An aspartate in a loop of the target, an acyl-CoA thioester hydrolase from Leptospira, stood out at this site: in the starting complex, an arginine and three aromatic side chains of an antibody Fv surrounded it. All structures and binding effects described here were predicted by computer, and none was measured in a laboratory.

Target sequence: MGAVLKKSEFDFSYTFRVRYAECDAQGIVFNANYLTYFDVGITEYFRAHGLPYGESSERLGLDFHVIHCSIDFKSPARFDEEVSVYVRGGFSGVKIFWDLAVYREETPLCSASLVYACVEIPGGGLKRIPPEVARTLGLNER

Starting Fv: VH: QVQLVQSGAEVKKPGASVKVSCKAFGYNITEYRMHWVRQAPGQGLEWVGWIYFGSGKTNYAQKFQGRVTMTRDTSISTAYMELSRLRSDDTAVYYCARTARYGTAFAIWGQGTMVTVSS VL: DIQMTQSPSSVSASVGDRVTIACRASESVLLGLNWYQQRPGKAPQLLIYAIDKLQSGVPSRFSGSGSGTDFTLTINSLQPEDFATYYCQQFEFRSSTFGGGTKLEIK

This is the structural model for those sequences.
């Protein structure tokens, strides 16, 4: 898998506290819940860039589906810890390519690559990322 | 509770540099970008750029590329904007500002720092 | 860069009047369109964000509207404290641009 991206490679993060329901009996975050953390990070990325997800989808007539995710786990997160999800992205055609890293302070917990496909609503057909959407989200063409 | 407090007024000669500080209170600074906006006397608002506290990454308006440097010291919650090779038309009030929780609007502003460039 | 053209540059009005201020972008703007009020000698204050959402504490006589390249700030029933300069702003990740301002003066 790819190298762990350092915090210095990002200009956005979202910090939250690990909840009891997200952990197994030993208080360690169950690996599937990292997908939820990535979704939260990306949702907050959209919000911070002026495109709050639900409202923007309705106004733009488009939506995004996850079509790929790869995750490298480095170190566990535990109940009641504060963790930060770092997010950056690029785009090509119909796809957004997300790079994600989860940290507890300076400790990398995991890294991930996640791909969105853009679809029009209604209908669900693939749609190329509109230039104004890419510009607004700060996405570099790849 | 959230506020931005800037350094005091400066008077500089053409060709000099100025460094304005902006100290943040009441929020987690590492999650936010700090923006700088200036206003010449009797003129409108002009965006200068931003710095992201978490990484120190910067992004400058094209007009200021090569003359502006933004830095931060996370240990004292302070951002800095340094403008070099000053000229008389750099005379302005310089503001720091932070975005609102909902995206891109500047909900929090510093009180402003007057920078006067004169011979 | 997206250029923002604001009109009029100044307007004279009386307490109780309705005023509209227009802002036009050189390219389509999504939701990153904001309005600020600036009183003499003070920092700007956010009035409206995301085109039409009122900032907390802003009186309901202020409203925003528009889409694409054309946006409007409306002030219903002007009050004495509303005589100030108003700026529109577009913001995208890599840059932000303000309109030239509209000075609202007492007639």
């Amino acid at each position: 898998m790819g190298a762990v991206l350092k915090k210095s490679e990002f200009d956005f993060s979202y910090t939250f506290r690990v909840r009891y329901a997200e952990c197994d009996a030993q208080g360690i975050v169950f690996n599937a819940n990292y997908l939820t953390y990535f979704d939260v990070g990306i949702t907050e990325y959209f919000r911070a860039h002026g495109l709050p997800y639900g409202e923007s989808s309705e106004r733009l007539g488009l939506d995004f589906h996850v079509i790929h995710c790869s995750i490298d786990f480095k170190s566990p997160a535990r109940f009641d810890e504060e963790v930060s999800v770092y997010v950056r992205g690029g785009f090509s055609g119909v796809k957004i390519f997300w790079d994600l890293a989860v940290y507890r302070e300076e400790t990398p917990l995991c890294s991930a690559s996640l791909v969105y496909a853009c679809v029009e609503i209604p209908g669900g057909g693939l749609k190329r990322i509109p230039p104004e959407v890419a510009r607004t989200l700060g996405l570099n063409e790849r | 509770q959230v506020q931005l407090v800037q350094s005091g007024a400066e008077v500089k000669k053409p060709g000099a540099s100025v460094k304005v500080s902006c100290k943040a209170f009441g929020y987690n600074i590492t999650e936010y970008r700090m923006h700088w906006v200036r206003q010449a006397p009797g003129q409108g608002l002009e965006w200068v750029g931003w710095i992201y506290f978490g990484s120190g990454k910067t992004n400058y308006a094209q007009k200021f590329q090569g003359r502006v440097t933004m830095t931060r010291d996370t240990s004292i919650s302070t951002a800095y904007m340094e403008l070099s090779r000053l000229r008389s038309d750099d005379t302005a009030v310089y503001y720091c500002a932070r975005t609102a929780r909902y995206g891109t609007a500047f909900a929090i502003w510093g009180q402003g720092t007057m920078v006067t460039v004169s011979s | 860069d997206i250029q923002m053209t604001q009109s009029p540059s100044s307007v004279s009005a009386s307490v109780g009047d309705r005023v509209t201020i227009a802002c036009r972008a050189s390219e389509s703007v999504l939701l990153g369109l904001n309005w600020y009020q600036q009183r003499p000698g003070k920092a700007p204050q956010l009035l409206i964000y995301a085109i039409d959402k009122l900032q907390s504490g802003v009186p309901s006589r202020f409203s925003g509207s528009g889409s694409g390249t054309d946006f409007t700030l409306t002030i219903n029933s002007l009050q004495p404290e509303d005589f100030a300069t108003y700026y529109c702003q577009q913001f995208e990740f890599r840059s932000s641009t303000f309109g030239g301002g509209t000075k609202l003066e007492i007639k």

Antibody residues are marked HC (heavy chain) or LC (light chain), and unmarked residues belong to the target. Numbering runs sequentially along each chain and follows no antibody scheme.

The aspartate, D11, lay in the stretch from S8 to T15, which was held mainly by CDR-H1 and CDR-H2. CDR-H3 met the helical residues R47 and H49, while the LC covered the helix bearing R135.

## Design 1: HC G103W

HC G103W was predicted to impair binding. The glycine had made a backbone-to-backbone hydrogen bond with R47, whereas the tryptophan variant could not be placed reliably. So close an approach probably left little room for a large ring, and the starting Fv remained the running best.

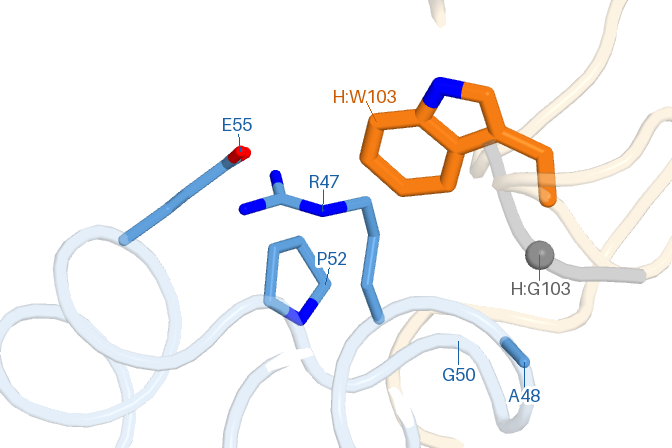
HC G103W, with the old residue in gray, the new one in orange and target residues R47, A48, G50, P52 and E55 in blue. In every panel, a dashed line is a polar contact in that particular model; the discussion ignores those that don't recur across predictions.

## Design 2: HC Y52F

With HC Y52F, predicted affinity was higher, and this design became the running best. Tyrosine had rested against F10, D11 and F12 and hydrogen-bonded to S13. Phenylalanine gave up those bonds but packed against all four residues, suggesting that the hydroxyl did not repay the cost of shedding its water. Elsewhere, HC K57 gained a salt bridge to D11, and LC L30 lost contact with T136.

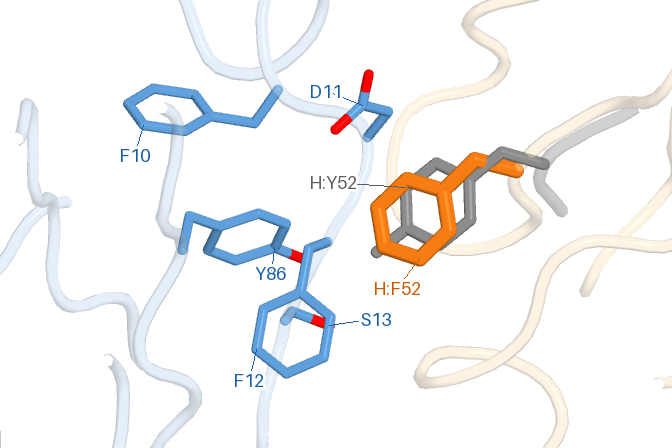
HC Y52F beside target F10 to S13 and Y86.

## Design 3: HC Y102L

HC Y102L left predicted affinity about the same. The tyrosine in CDR-H3 had lain against R47 and P52, while leucine reached only R47, so the proline contact seemed to matter little.

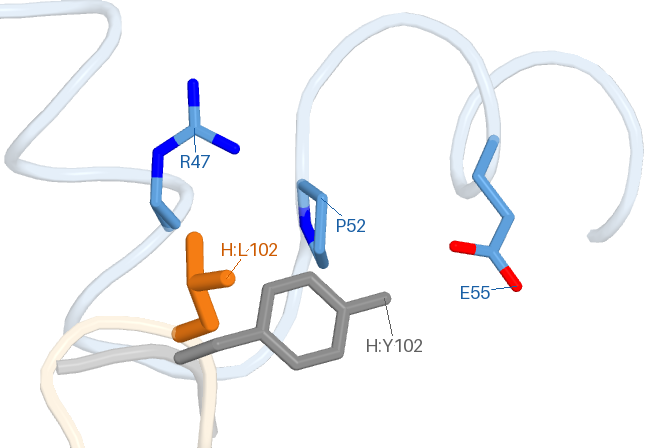
HC Y102L with target R47, P52 and E55.

## Design 4: HC Y102H

By the score, HC Y102H was level with the running best. Histidine only grazed R47, G50 and P52, yet losing the tyrosine's firmer packing had no evident cost. Tyrosine stayed.

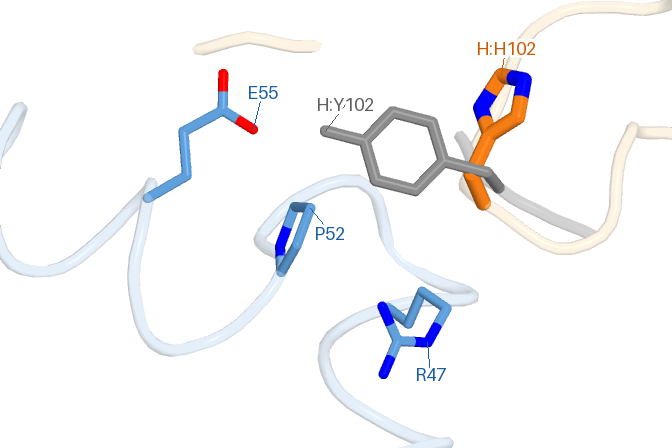
HC Y102H near target R47, P52 and E55.

## Design 5: HC K57R

HC K57R made no clear difference to predicted binding. Arginine preserved the lysine's packing and salt bridge with D11 and added a hydrogen bond to the S8 backbone, while LC D52 paired with R59. Either positive side chain appeared adequate beside D11, and lysine was kept.

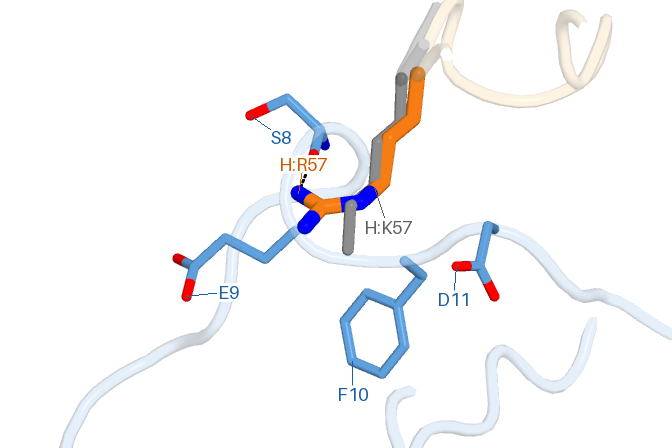
HC K57R alongside target S8 to D11.

## Design 6: LC L30V

Predicted affinity held steady with LC L30V, which was not adopted. Leucine in CDR-L1 had touched L51, L60, E132 and V133. The shorter valine retained just L51 and E132, apparently covering enough of this largely hydrophobic patch.

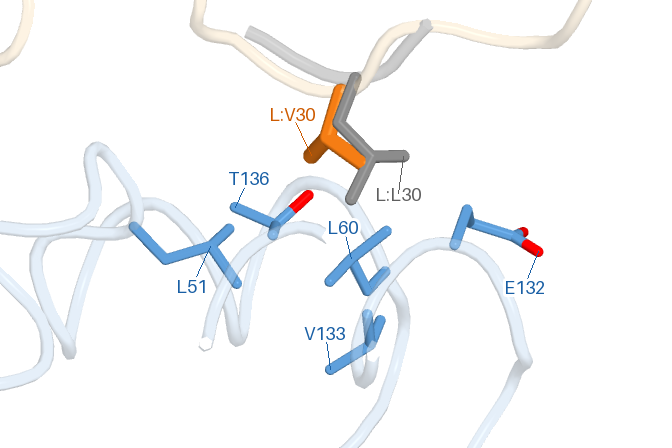
LC L30V among target L51, L60, E132, V133 and T136.

## Design 7: HC N28T

HC N28T was neither superior nor inferior by the score and was set aside. Asparagine had only brushed T15, and threonine made no lasting contact, as might be expected at the rim of an interface.

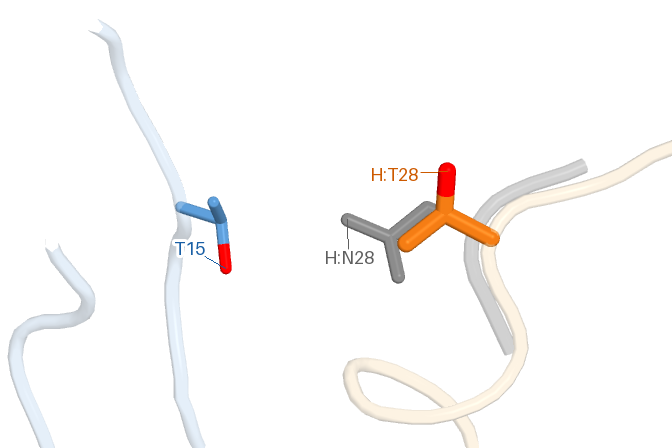
HC N28T and target T15.

## Design 8: LC R94K

LC R94K had little effect on predicted binding. The arginine's salt bridge to D11 gave way to a hydrogen bond from lysine to N140. LC L31 also gained contact with L51, and HC S55 lost its packing against S8. These shifts may have balanced out, and arginine remained.

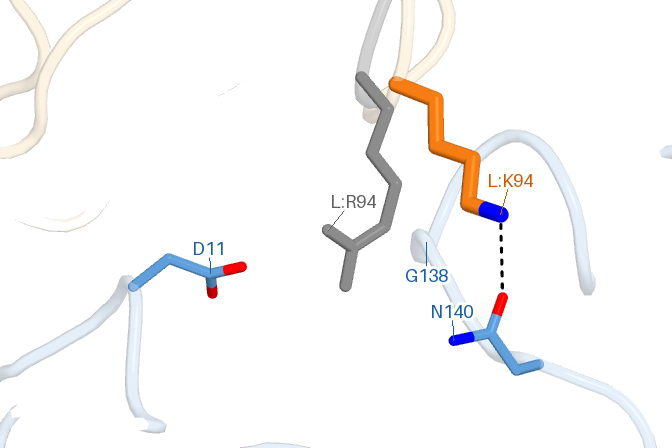
LC R94K with target D11, G138 and N140.

## Design 9: HC T104I

The replacement HC T104I roughly matched the running best by the score and was not kept. Threonine had leaned on H49, whereas isoleucine settled against G50. Both are branched near the backbone, and either seemed to suit this modest packing role.

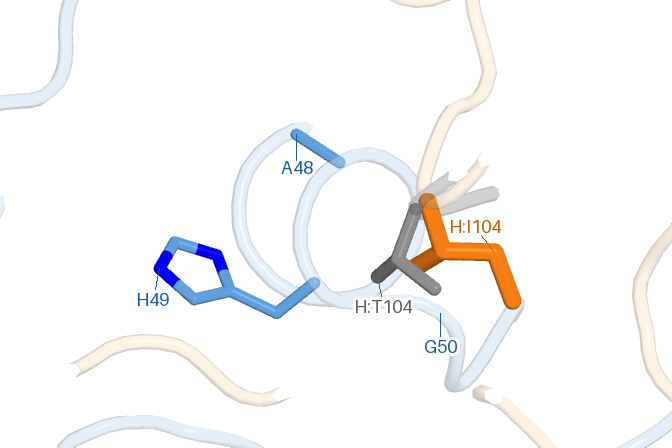
HC T104I beside target A48, H49 and G50.

## Design 10: HC R101N

For HC R101N, predicted affinity was essentially unchanged. Arginine and asparagine each only skimmed R47, so removing the charge probably altered little at the interface. The running best stood.

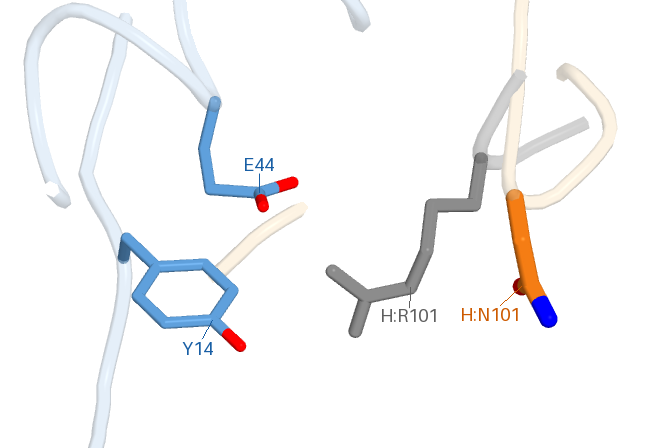
HC R101N with target Y14 and E44.

## Design 11: HC S55Y

Predicted affinity was far lower with HC S55Y, and serine was retained. This small CDR-H2 residue had nestled against S8 and hydrogen-bonded to the F10 backbone. The tyrosine variant gave no dependable placement, so the cause was uncertain, although crowding of the target's backbone by the ring was a plausible one.

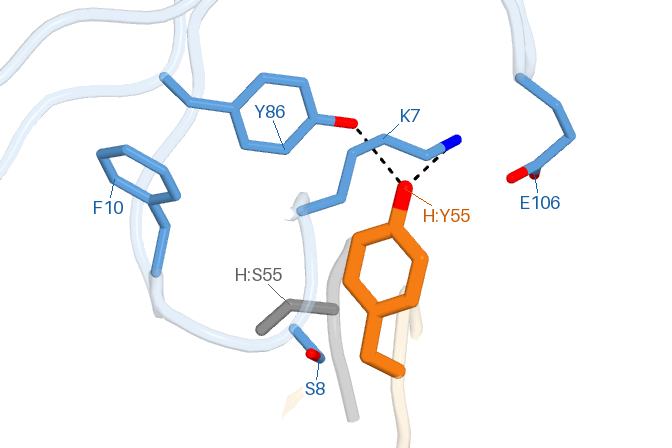
HC S55Y near target K7, S8, F10, Y86 and E106.

## Design 12: HC R101L

HC R101L was predicted neither to improve nor to impair binding, and it was dropped. Like arginine, leucine made only glancing contact with R47. Charged, polar and hydrophobic residues had all fared alike here, suggesting that this side chain contributed little.

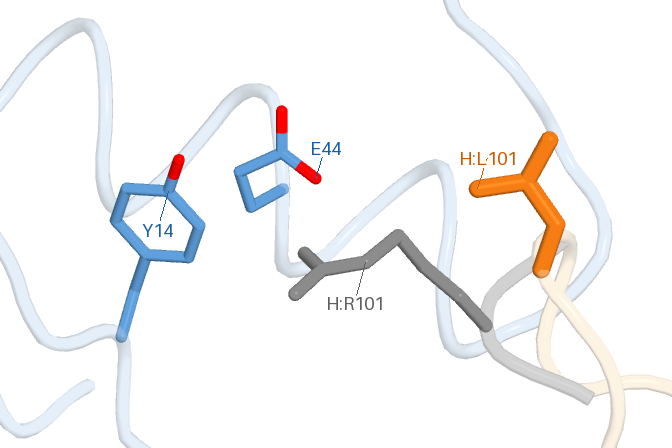
HC R101L with target Y14 and E44.

## Design 13: HC E31D

HC E31D was superior by the score and joined HC Y52F in the running best. Glutamate in CDR-H1 had contacted only T15, through packing and a hydrogen bond to its backbone. Aspartate kept both, added hydrogen bonds to S13 and T15, and extended the packing to S13 and Y14. Being one methylene shorter probably seated the carboxylate better among this strand's hydroxyl groups.

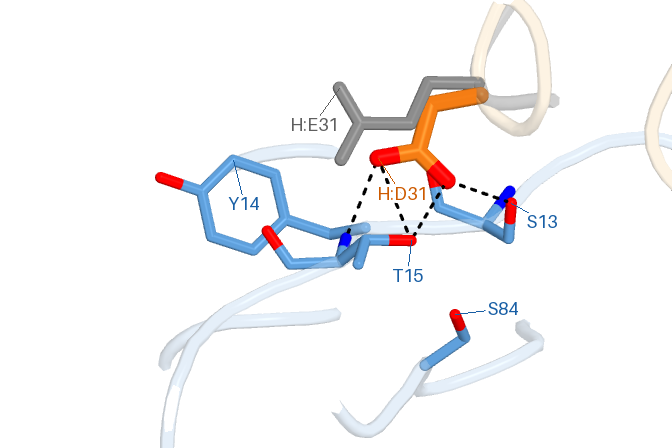
HC E31D beside target S13, Y14, T15 and S84.

## Design 14: LC E27Q

Little changed in predicted affinity with LC E27Q, so glutamate stayed. Its salt bridge to R135 became a hydrogen bond from glutamine, and HC R33 picked up a hydrogen bond to H49. A neutral polar partner for R135 appeared sufficient at this position.

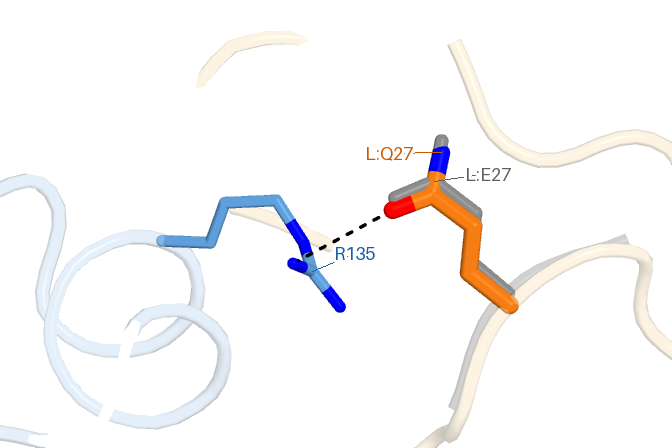
LC E27Q and target R135.

## Design 15: HC F52Y

HC F52Y was inferior by the score, and phenylalanine was kept. Restoring the hydroxyl brought back the hydrogen bonds to S13 but removed the packing against S13 and Y86. HC R101 also came close to the like-charged R47. The result agreed with design 2, suggesting that this spot favored nonpolar packing over extra hydrogen bonds.

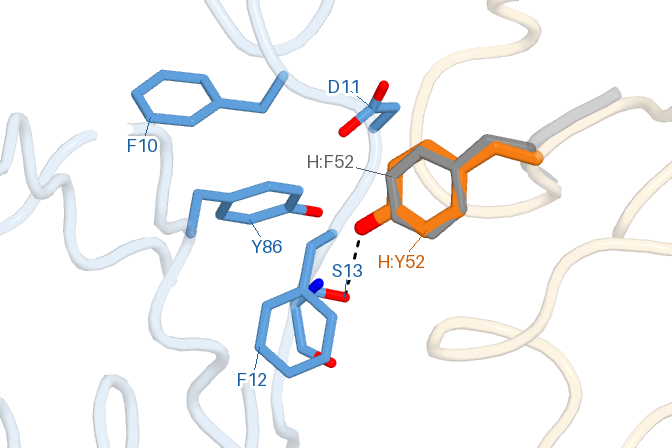
HC F52Y with target F10 to S13 and Y86.

## Design 16: LC D52M

LC D52M came out about even by the score and was not carried forward. In the running best, this CDR-L2 aspartate hardly reached R59, and methionine found no stable partner, so there was probably little to lose or gain.

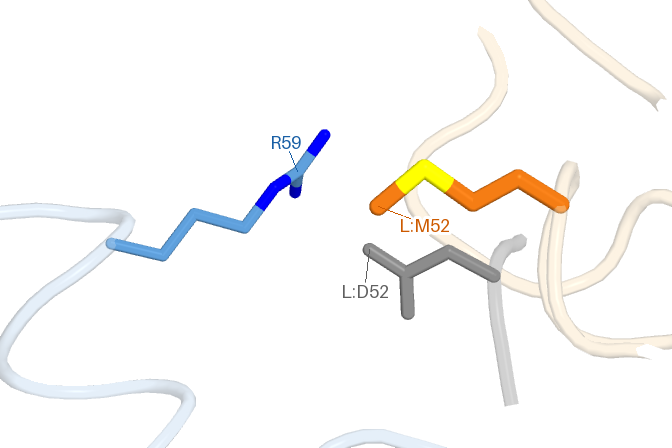
LC D52M and target R59.

## Design 17: LC G32N

LC G32N was predicted to improve binding and entered the running best. Glycine had made no consistent target contact, while asparagine hydrogen-bonded to the H49 backbone. HC Y102 also gained packing against G50, and the backbone bond between HC G103 and R47 reappeared, although HC K57 no longer packed against D11. The new amide may have helped seat this part of the target against CDR-H3.

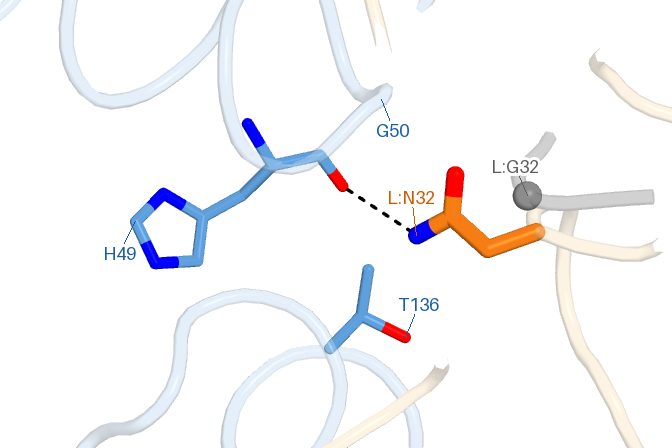
LC G32N near target H49, G50 and T136.

## The resulting Fv and the target's preferences

The best design overall was design 17, carrying HC E31D + HC Y52F + LC G32N. Its predicted affinity was far higher than that of the starting Fv, and its interface was modelled with confidence.

Final Fv: VH: QVQLVQSGAEVKKPGASVKVSCKAFGYNITDYRMHWVRQAPGQGLEWVGWIFFGSGKTNYAQKFQGRVTMTRDTSISTAYMELSRLRSDDTAVYYCARTARYGTAFAIWGQGTMVTVSS VL: DIQMTQSPSSVSASVGDRVTIACRASESVLLNLNWYQQRPGKAPQLLIYAIDKLQSGVPSRFSGSGSGTDFTLTINSLQPEDFATYYCQQFEFRSSTFGGGTKLEIK

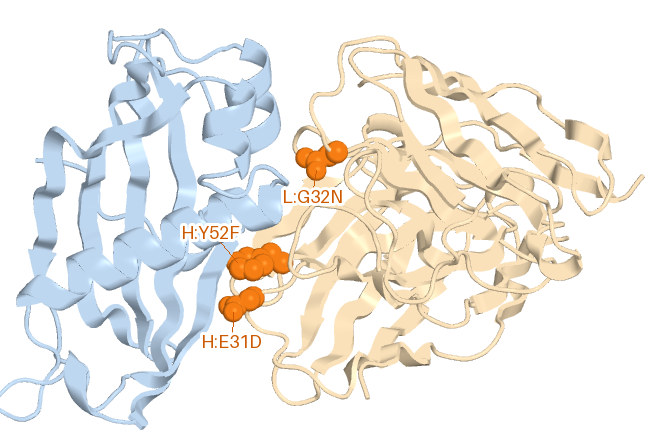
The whole final complex, with the target in pale blue, the Fv in pale orange and the side chains that differ from the start as orange spheres.

The predictions favored a short acidic side chain at HC 31 for the S13 to T15 strand, phenylalanine at HC 52 against F10 to S13 and Y86, and a small amide at LC 32 for the H49 backbone. In the best model, D11 was held by the positive HC R33, HC K57 and LC R94 and by the ring of HC W50, although HC R33 and HC W50 were never varied. Beside the R135 helix, either leucine or valine served at LC 30, and either glutamate or glutamine at LC 27.

The predictions disfavored tyrosine at HC 52 and large rings where small residues bonded to the target's backbone, at HC G103 and above all HC S55. They were indifferent to the replacements tried at HC 101, HC 102 and HC 104, and at the peripheral HC 28 and LC 52.